Reading a nanobody interface through its mutants

The starting design is a 125-residue nanobody set against the Sutterella UPF0250 protein GBM95_00095. Every complex here is a computed model, so the binding outcomes are predictions too, not measurements.

Target sequence: MTEAEKKDVVTIDSEVVQDKESEQLKEAVEQSEALMKFPMEFPIKVMGDASPSFPKEIIGITKSHFEDFDEKNVAVTWSRTRKYQCVTITVTARSREQLDDMYRALTACPMVKYAL

Starting nanobody: EVQLVESGGGVVQPGRSLRLSCAASGFTYTRHIDHWVRQAPGKGLEWIGNIMLFGNTKYNPSLKSLVTISRDDSTNTLYLQMNSLRAEDTAIYYCARTDSSNLEDDEDMGDLQYWGKGTLVTVSS

The predicted pose of the binder on its target:
């Protein structure tokens, strides 16, 4: 592995990729019928900006997608140099569509680096 | 043993398209993010983009119009489609994986925990 400075310049989604994303979501839904049994507890890890507003933004998004979300089930940690925060939430997912909508919202959020 | 293996590199004329593949094997189930990164001769690493758990993608803005990342989960294969290739796109192209088990390393693409060996793309007449 070559040592080099990390490029962290990601701001805009590709509309072409959204079309391919739709095909992948269709396949994932079919797999979810075979692999996932709803309702289920689903932990979501979200990494992004090290600002006080980041956890609040993630909690807000979560509440808009999961009305029974319990804010007490939120953990906030930092990356090693404190360049990023990681918010871990656990939701009760009632369908794959609910999760797809949540991850779409997280990916669209400018403060979010990763959603796992 | 975990492994990422790129393929599809070679010599291609300017203006052509090329599709690179990355086969993942040996990984246990973990949530992950897959990336493409390239390194031009004598240059540093340049992040191209990633694809997340449910297929959402993000791209380096300078490359967004030229590349498309996709993934086939049934074959555990990541793809990079590159169009309208230019001489400046000559590079070694790597696939890499970030998984949920350790996101703490935030230096020099340290969160890209697994790397392939790379595949060389040469854009030349």
């Amino acid at each position: 592995m070559t040592e080099a400075e990390k490029k962290d310049v990601v701001t805009i989604d590709s509309e072409v990729v959204q079309d391919k994303e739709s095909e992948q979501l269709k396949e994932a839904v079919e797999q979810s019928e075979a692999l996932m049994k709803f309702p289920m507890e689903f932990p979501i890890k979200v990494m992004g900006d090290a600002s006080p507003s980041f956890p609040k933004e993630i909690i807000g998004i979560t509440k808009s997608h999961f009305e029974d979300f319990d804010e007490k089930n939120v953990a906030v940690t930092w990356s090693r140099t404190r360049k990023y925060q990681c918010v871990t939430i656990t939701v009760t997912a009632r369908s794959r569509e609910q999760l797809d909508d949540m991850y779409r919202a997280l990916t669209a959020c400018p403060m979010v680096k990763y959603a796992l | 043993e975990v492994q990422l293996v790129e393929s599809g590199g070679g010599v291609v004329q300017p203006g052509r398209s090329l599709r690179l593949s990355c086969a993942a094997s040996g990984f246990t189930y973990t949530r992950h993010i897959d990336h493409w990164v390239r390194q031009a001769p004598g240059k540093g690493l340049e992040w191209i983009g990633n694809i997340m758990l449910f297929g959402n993608t993000k791209y380096n803005p300078s490359l967004k119009s030229l590349v498309t990342i996709s993934r086939d989960d049934s074959t555990n294969t990541l793809y990079l489609q590159m169009n309208s290739l230019r001489a400046e796109d000559t590079a070694i192209y790597y696939c890499a994986r970030t998984d949920s088990s350790n996101l703490e390393d935030d230096e020099d693409m340290g969160d890209l925990q697994y790397w392939g060996k790379g595949t060389l793309v040469t854009v030349s007449s």

Numbering runs sequentially along each chain, without an antibody scheme. In CDR1, R31 hydrogen-bonds to the backbone of target P43 and L116, while I33 and H35 rest against target Y114. CDR2 covers a target helix bearing Y103 and T107, and CDR3 brings a run of acidic residues to the target loop around R80. This design is the current lead until a mutant outranks it, and each mutant is built on the lead of the moment.

1. N56G with M109I is predicted to bind far more weakly. Glycine gives up most of the packing of N56 against target T107, while position 109 has no steady contact either way. The pose shifts, and CDR3 loses bonds to target S79 and R80. Lost packing or a floppier CDR2 could be responsible, but this pair does not isolate either mutation.

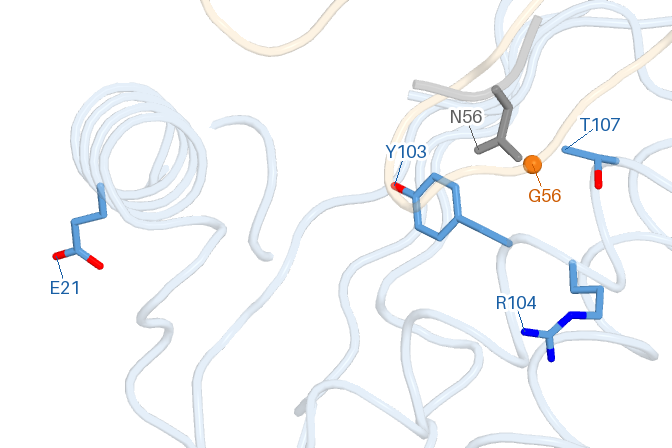
N56G near target Y103, R104 and T107, with the old side chain gray, the new residue orange and the target blue. These views use one predicted model apiece and draw its polar contacts as dashes; the text goes by what most predictions agree on, which may be fewer bonds.

2. M109E leaves predicted binding about the same. Neither side chain touches the target steadily, so the added charge has no evident partner. In a shifted pose, binder E104 meets target C86 while binder D106 leaves target K83.

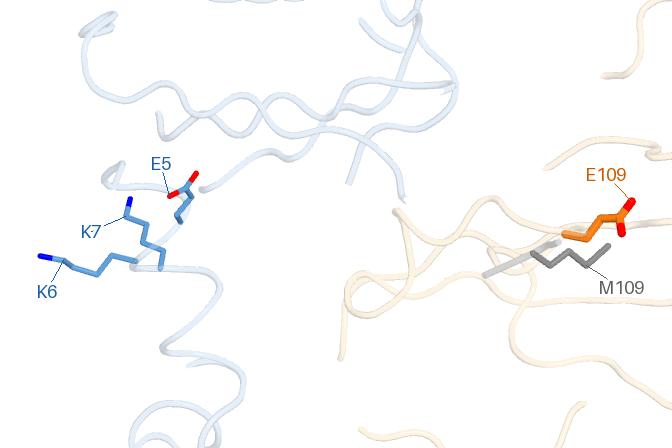
M109E with target E5, K6 and K7.

3. D106Y with E107D brings a predicted loss. D106 hydrogen-bonds to target S79 and T81, whereas tyrosine leaves that loop and only grazes target M47, K113 and Y114. Binder D107 takes over those hydrogen bonds, but the salt bridges from positions 105 and 107 to target R80 disappear, a plausible cost.

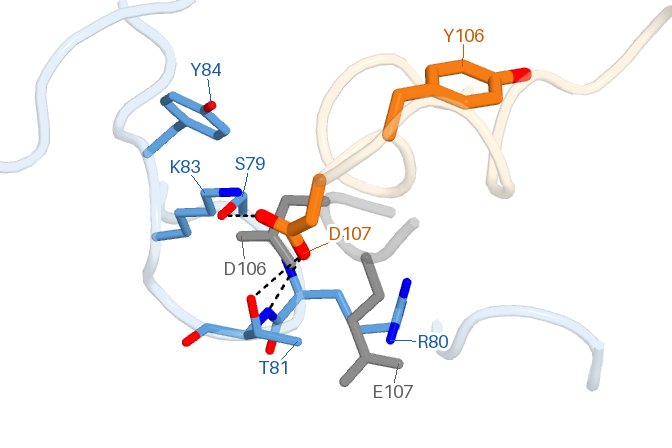
D106Y and E107D by target S79, R80 and T81, with the old binder laid onto the new pose.

4. N56K causes a large predicted loss. Asparagine sits against target T107, but the lysine mutant cannot be placed reliably, so its contacts are unknown. Repulsion from nearby target R104 is one possibility.

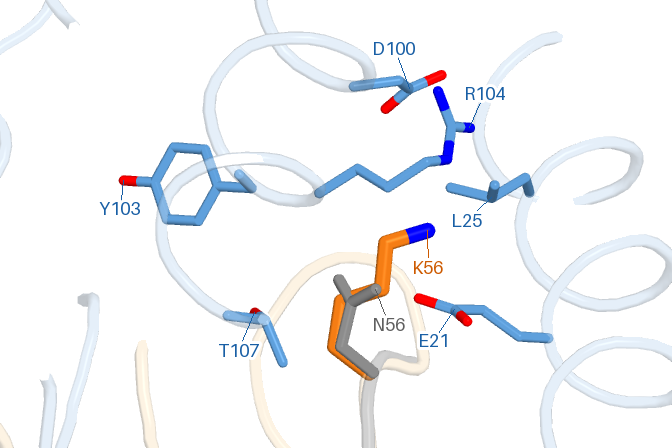
N56K laid onto the earlier pose, near target Y103, R104 and T107.

5. K58W is predicted to bind much more weakly. Lysine lies along target T107 and hydrogen-bonds to the backbone of target V112. The mutant's pose is uncertain, but a rigid indole seems a poor substitute for that slender, flexible reach.

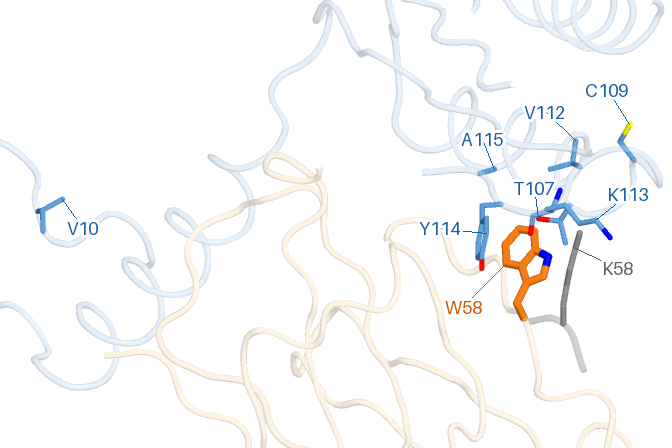
K58W with target T107, V112 and Y114.

6. S100F makes no clear difference to predicted binding. Serine only brushes target K45 and L116, while phenylalanine packs against both, plus target M47, C86 and Y114. The pose shifts and binder D106 releases target K83, which may offset the extra packing.

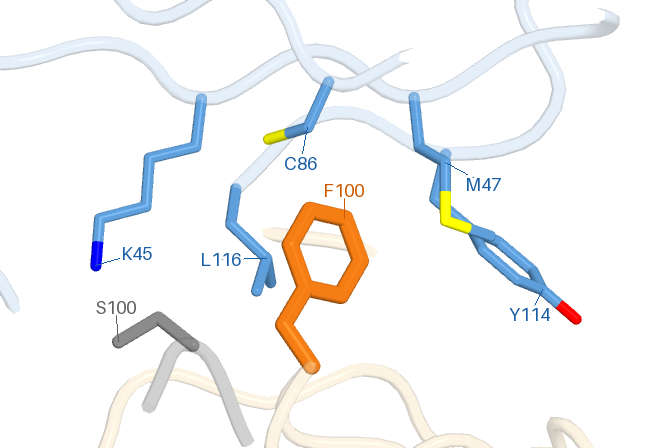
S100F among target K45, M47, C86, Y114 and L116.

7. With I33K and E107N, predicted binding falls sharply. In the current lead, I33 contacts target Y114 and L116, and E107 pairs with target R80. No dependable pose emerges for the mutant. Either a charge on that hydrophobic patch or the missing acid could matter.

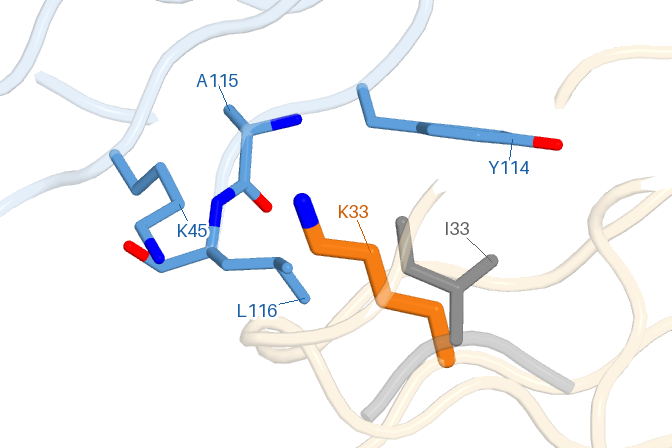
I33K laid onto the earlier pose, beside target Y114 and L116.

8. R31L with D99S gives a large predicted loss. Leucine's side chain cannot donate hydrogen bonds, as arginine can, to the backbone of target P43 and L116. D99 has no steady target contact but might support CDR3. With the mutant's placement unresolved, the cause stays open.

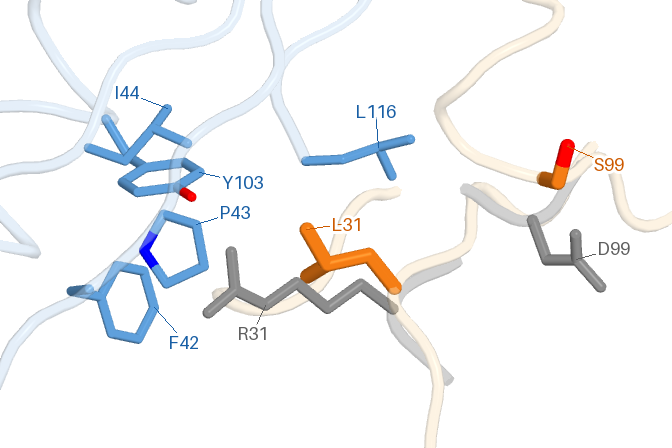
R31L and D99S laid onto the earlier pose, with target F42, P43 and L116.

9. S100E is predicted to bind more tightly and becomes the current lead. Where serine hardly reaches target K45, glutamate forms a salt bridge with it as the pose adjusts. Since phenylalanine brought no gain, matching the charge seems more useful here than adding bulk.

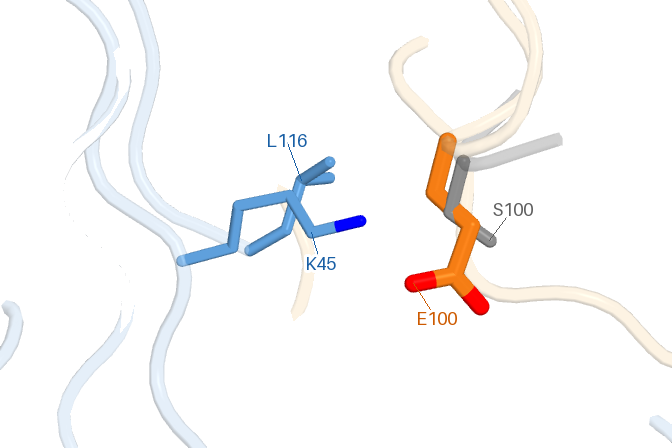
S100E by target K45 and L116, with the old binder laid onto the new pose.

10. I33W with N56H is predicted to bind far more weakly than the current lead. Rings replace smaller side chains that rest on target Y114 and L116 (I33) and target T107 (N56), and the mutant has no trustworthy pose. Crowding is plausible, though neither mutation can be singled out.

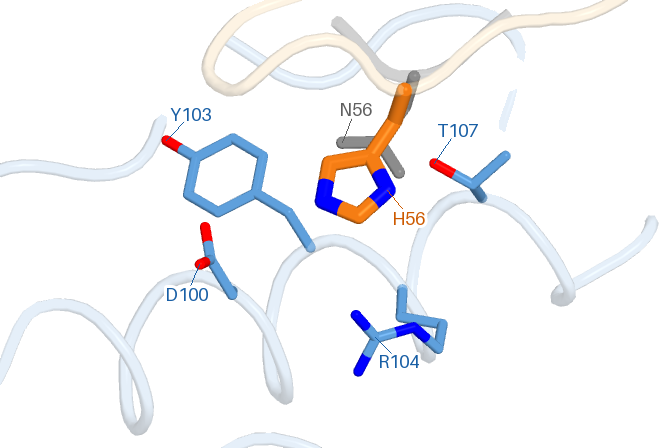
N56H with target D100, Y103, R104 and T107.

11. M109I yields a predicted gain and joins S100E in the current lead. Position 109 still has no steady target contact, so the effect is presumably indirect, perhaps through loop shape. In the shifted pose, binder M52, N56 and E104 gain packing on target A115, Y103 and C86, respectively. Meanwhile binder E100 loses its salt bridge and D106 leaves target S79, so contacts do not fully explain the result.

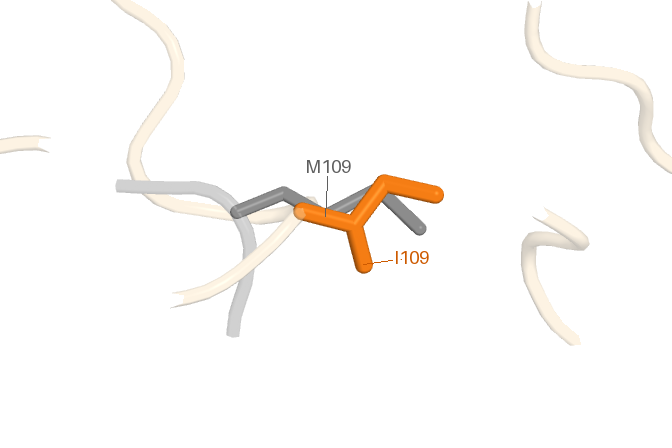
M109I with the old binder laid onto the new pose and no target residue near enough to draw.

12. T98L with D106S is predicted to bind more tightly, and both mutations are carried forward. Leucine packs against target Y114, where threonine made no steady contact. D106, by now making a backbone hydrogen bond with target Y114, gives way to a serine that only skims the surface. Binder E100 regains its bridge to target K45, although binder R31 also nears that like charge. The new hydrophobic contact may help, but the gain belongs to the pair.

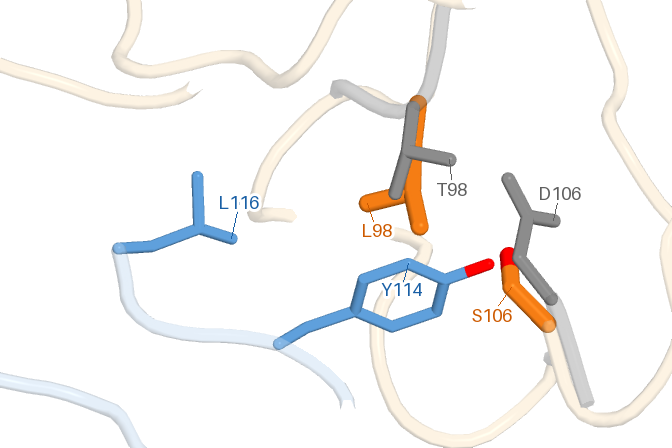
D106S and T98L with target Y114 and L116.

13. N56F with E104G is level with the current lead in predicted binding and is not kept. Phenylalanine extends the contact with target Y103 and T107 to target D100 and R104. Glycine retains the backbone hydrogen bond to target R80 but drops contacts with target T77 and C86. The effects may cancel, or both may be small.

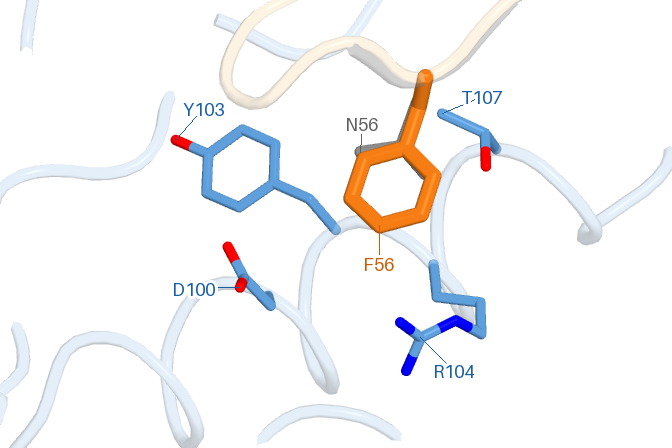
N56F by target D100, Y103, R104 and T107, with the old binder laid onto the new pose.

14. Predicted binding holds steady with N56D, so the lead stays. Aspartate keeps touching target T107 and trades packing on target Y103 for a salt bridge with target R104. Set beside N56K, this suggests the site accepts negative charge more readily than positive.

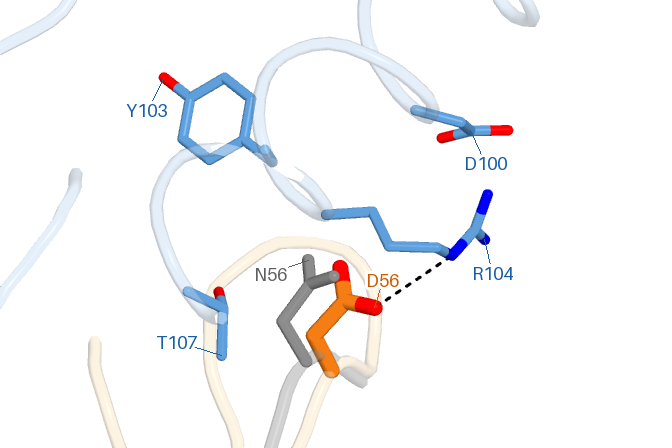
N56D with target Y103, R104 and T107.

15. T28N with I33K produces a large predicted loss. T28 has no steady target contact, whereas I33 lies against target Y114 and L116, and the mutant cannot be positioned with confidence. Both mutants carrying I33K fare badly, which casts suspicion on lysine without isolating it.

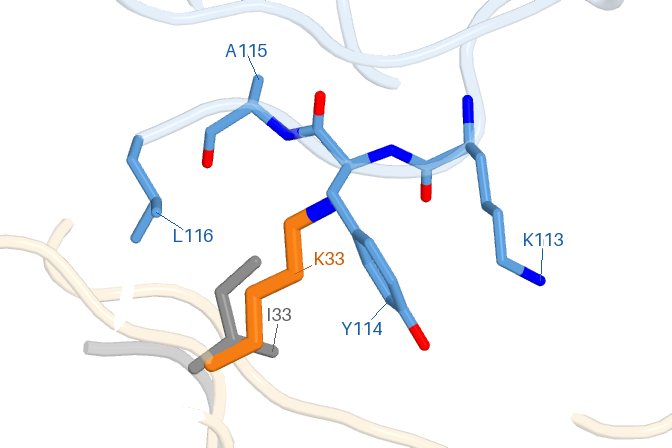
I33K laid onto the earlier pose, near target K113, Y114 and L116.

16. I33Y is predicted to bind much more weakly. Tyrosine still contacts target Y114 and L116 and even adds a hydrogen bond to the backbone of target A115. However, the pose moves and binder F54 loses target M36 and F42. The larger ring probably disturbs how the neighboring loop sits.

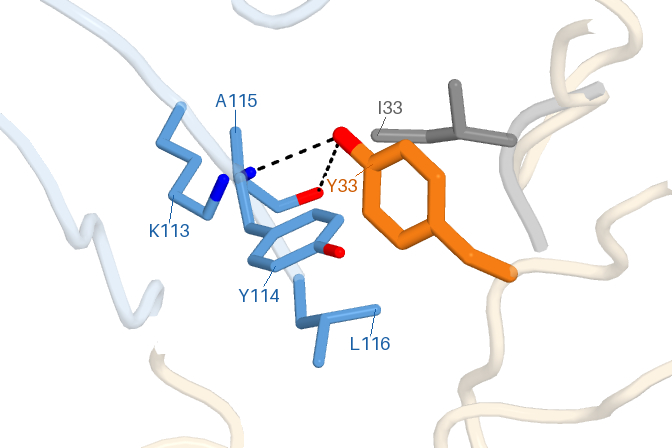
I33Y with target Y114, A115 and L116.

17. R31K leaves predicted binding essentially unchanged and is not kept. Lysine preserves the hydrogen bond to the backbone of target P43, loses the one to target L116 and packs against target F42. The bridge from binder E100 to target K45 also goes. A long hydrogen-bond donor appears sufficient at position 31.

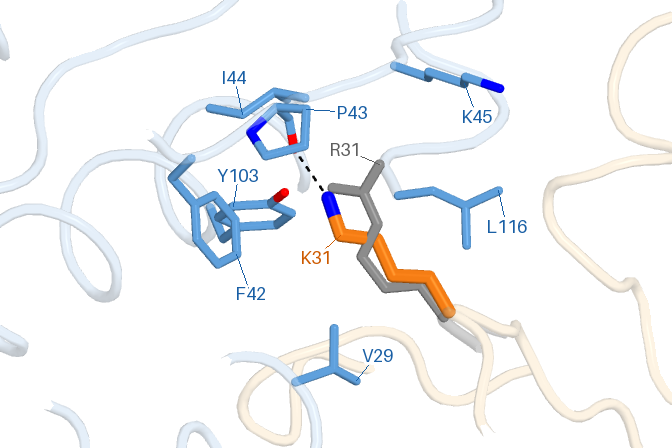
R31K with target F42, P43, K45 and L116.

The best design is mutant 12, carrying T98L, S100E, D106S and M109I. It is predicted to bind far more tightly than the start, and its interface is modeled with confidence.

Final nanobody: EVQLVESGGGVVQPGRSLRLSCAASGFTYTRHIDHWVRQAPGKGLEWIGNIMLFGNTKYNPSLKSLVTISRDDSTNTLYLQMNSLRAEDTAIYYCARLDESNLEDSEDIGDLQYWGKGTLVTVSS

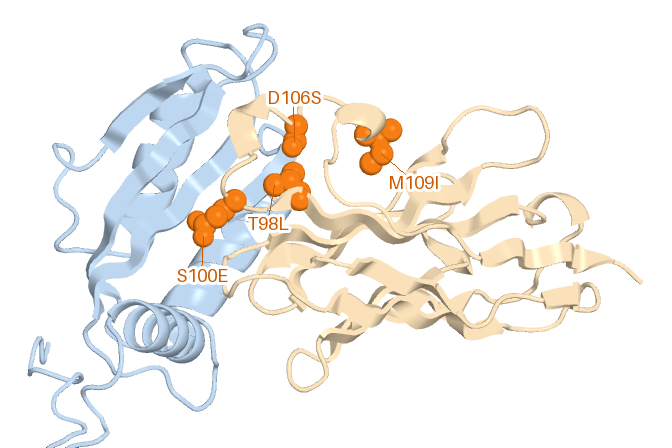
The final complex, with the target pale blue, the binder pale orange and side chains that differ from the start as orange spheres.

The predictions favor aliphatic side chains over target Y114 and L116, a patch covered by binder I33, M52, L98 and L103. They favor long hydrogen-bond donors facing the target backbone: arginine or lysine at binder position 31 and lysine at 58. Binder L53 and F54 cover target F42 and Y103, though neither was varied.

In CDR3, the favored design sets acids against the target's basic residues: binder E100 with target K45, E107 and D111 with target R80, and D108 with target K83. Binder E107 also hydrogen-bonds to target S79 and T81, and isoleucine is preferred at binder position 109 despite making no steady contact.

The predictions argue against large rings at binder positions 33 and 58, lysine at 56 and probably lysine at 33. They also counsel against adding contacts for their own sake, since a new one often comes at the expense of others.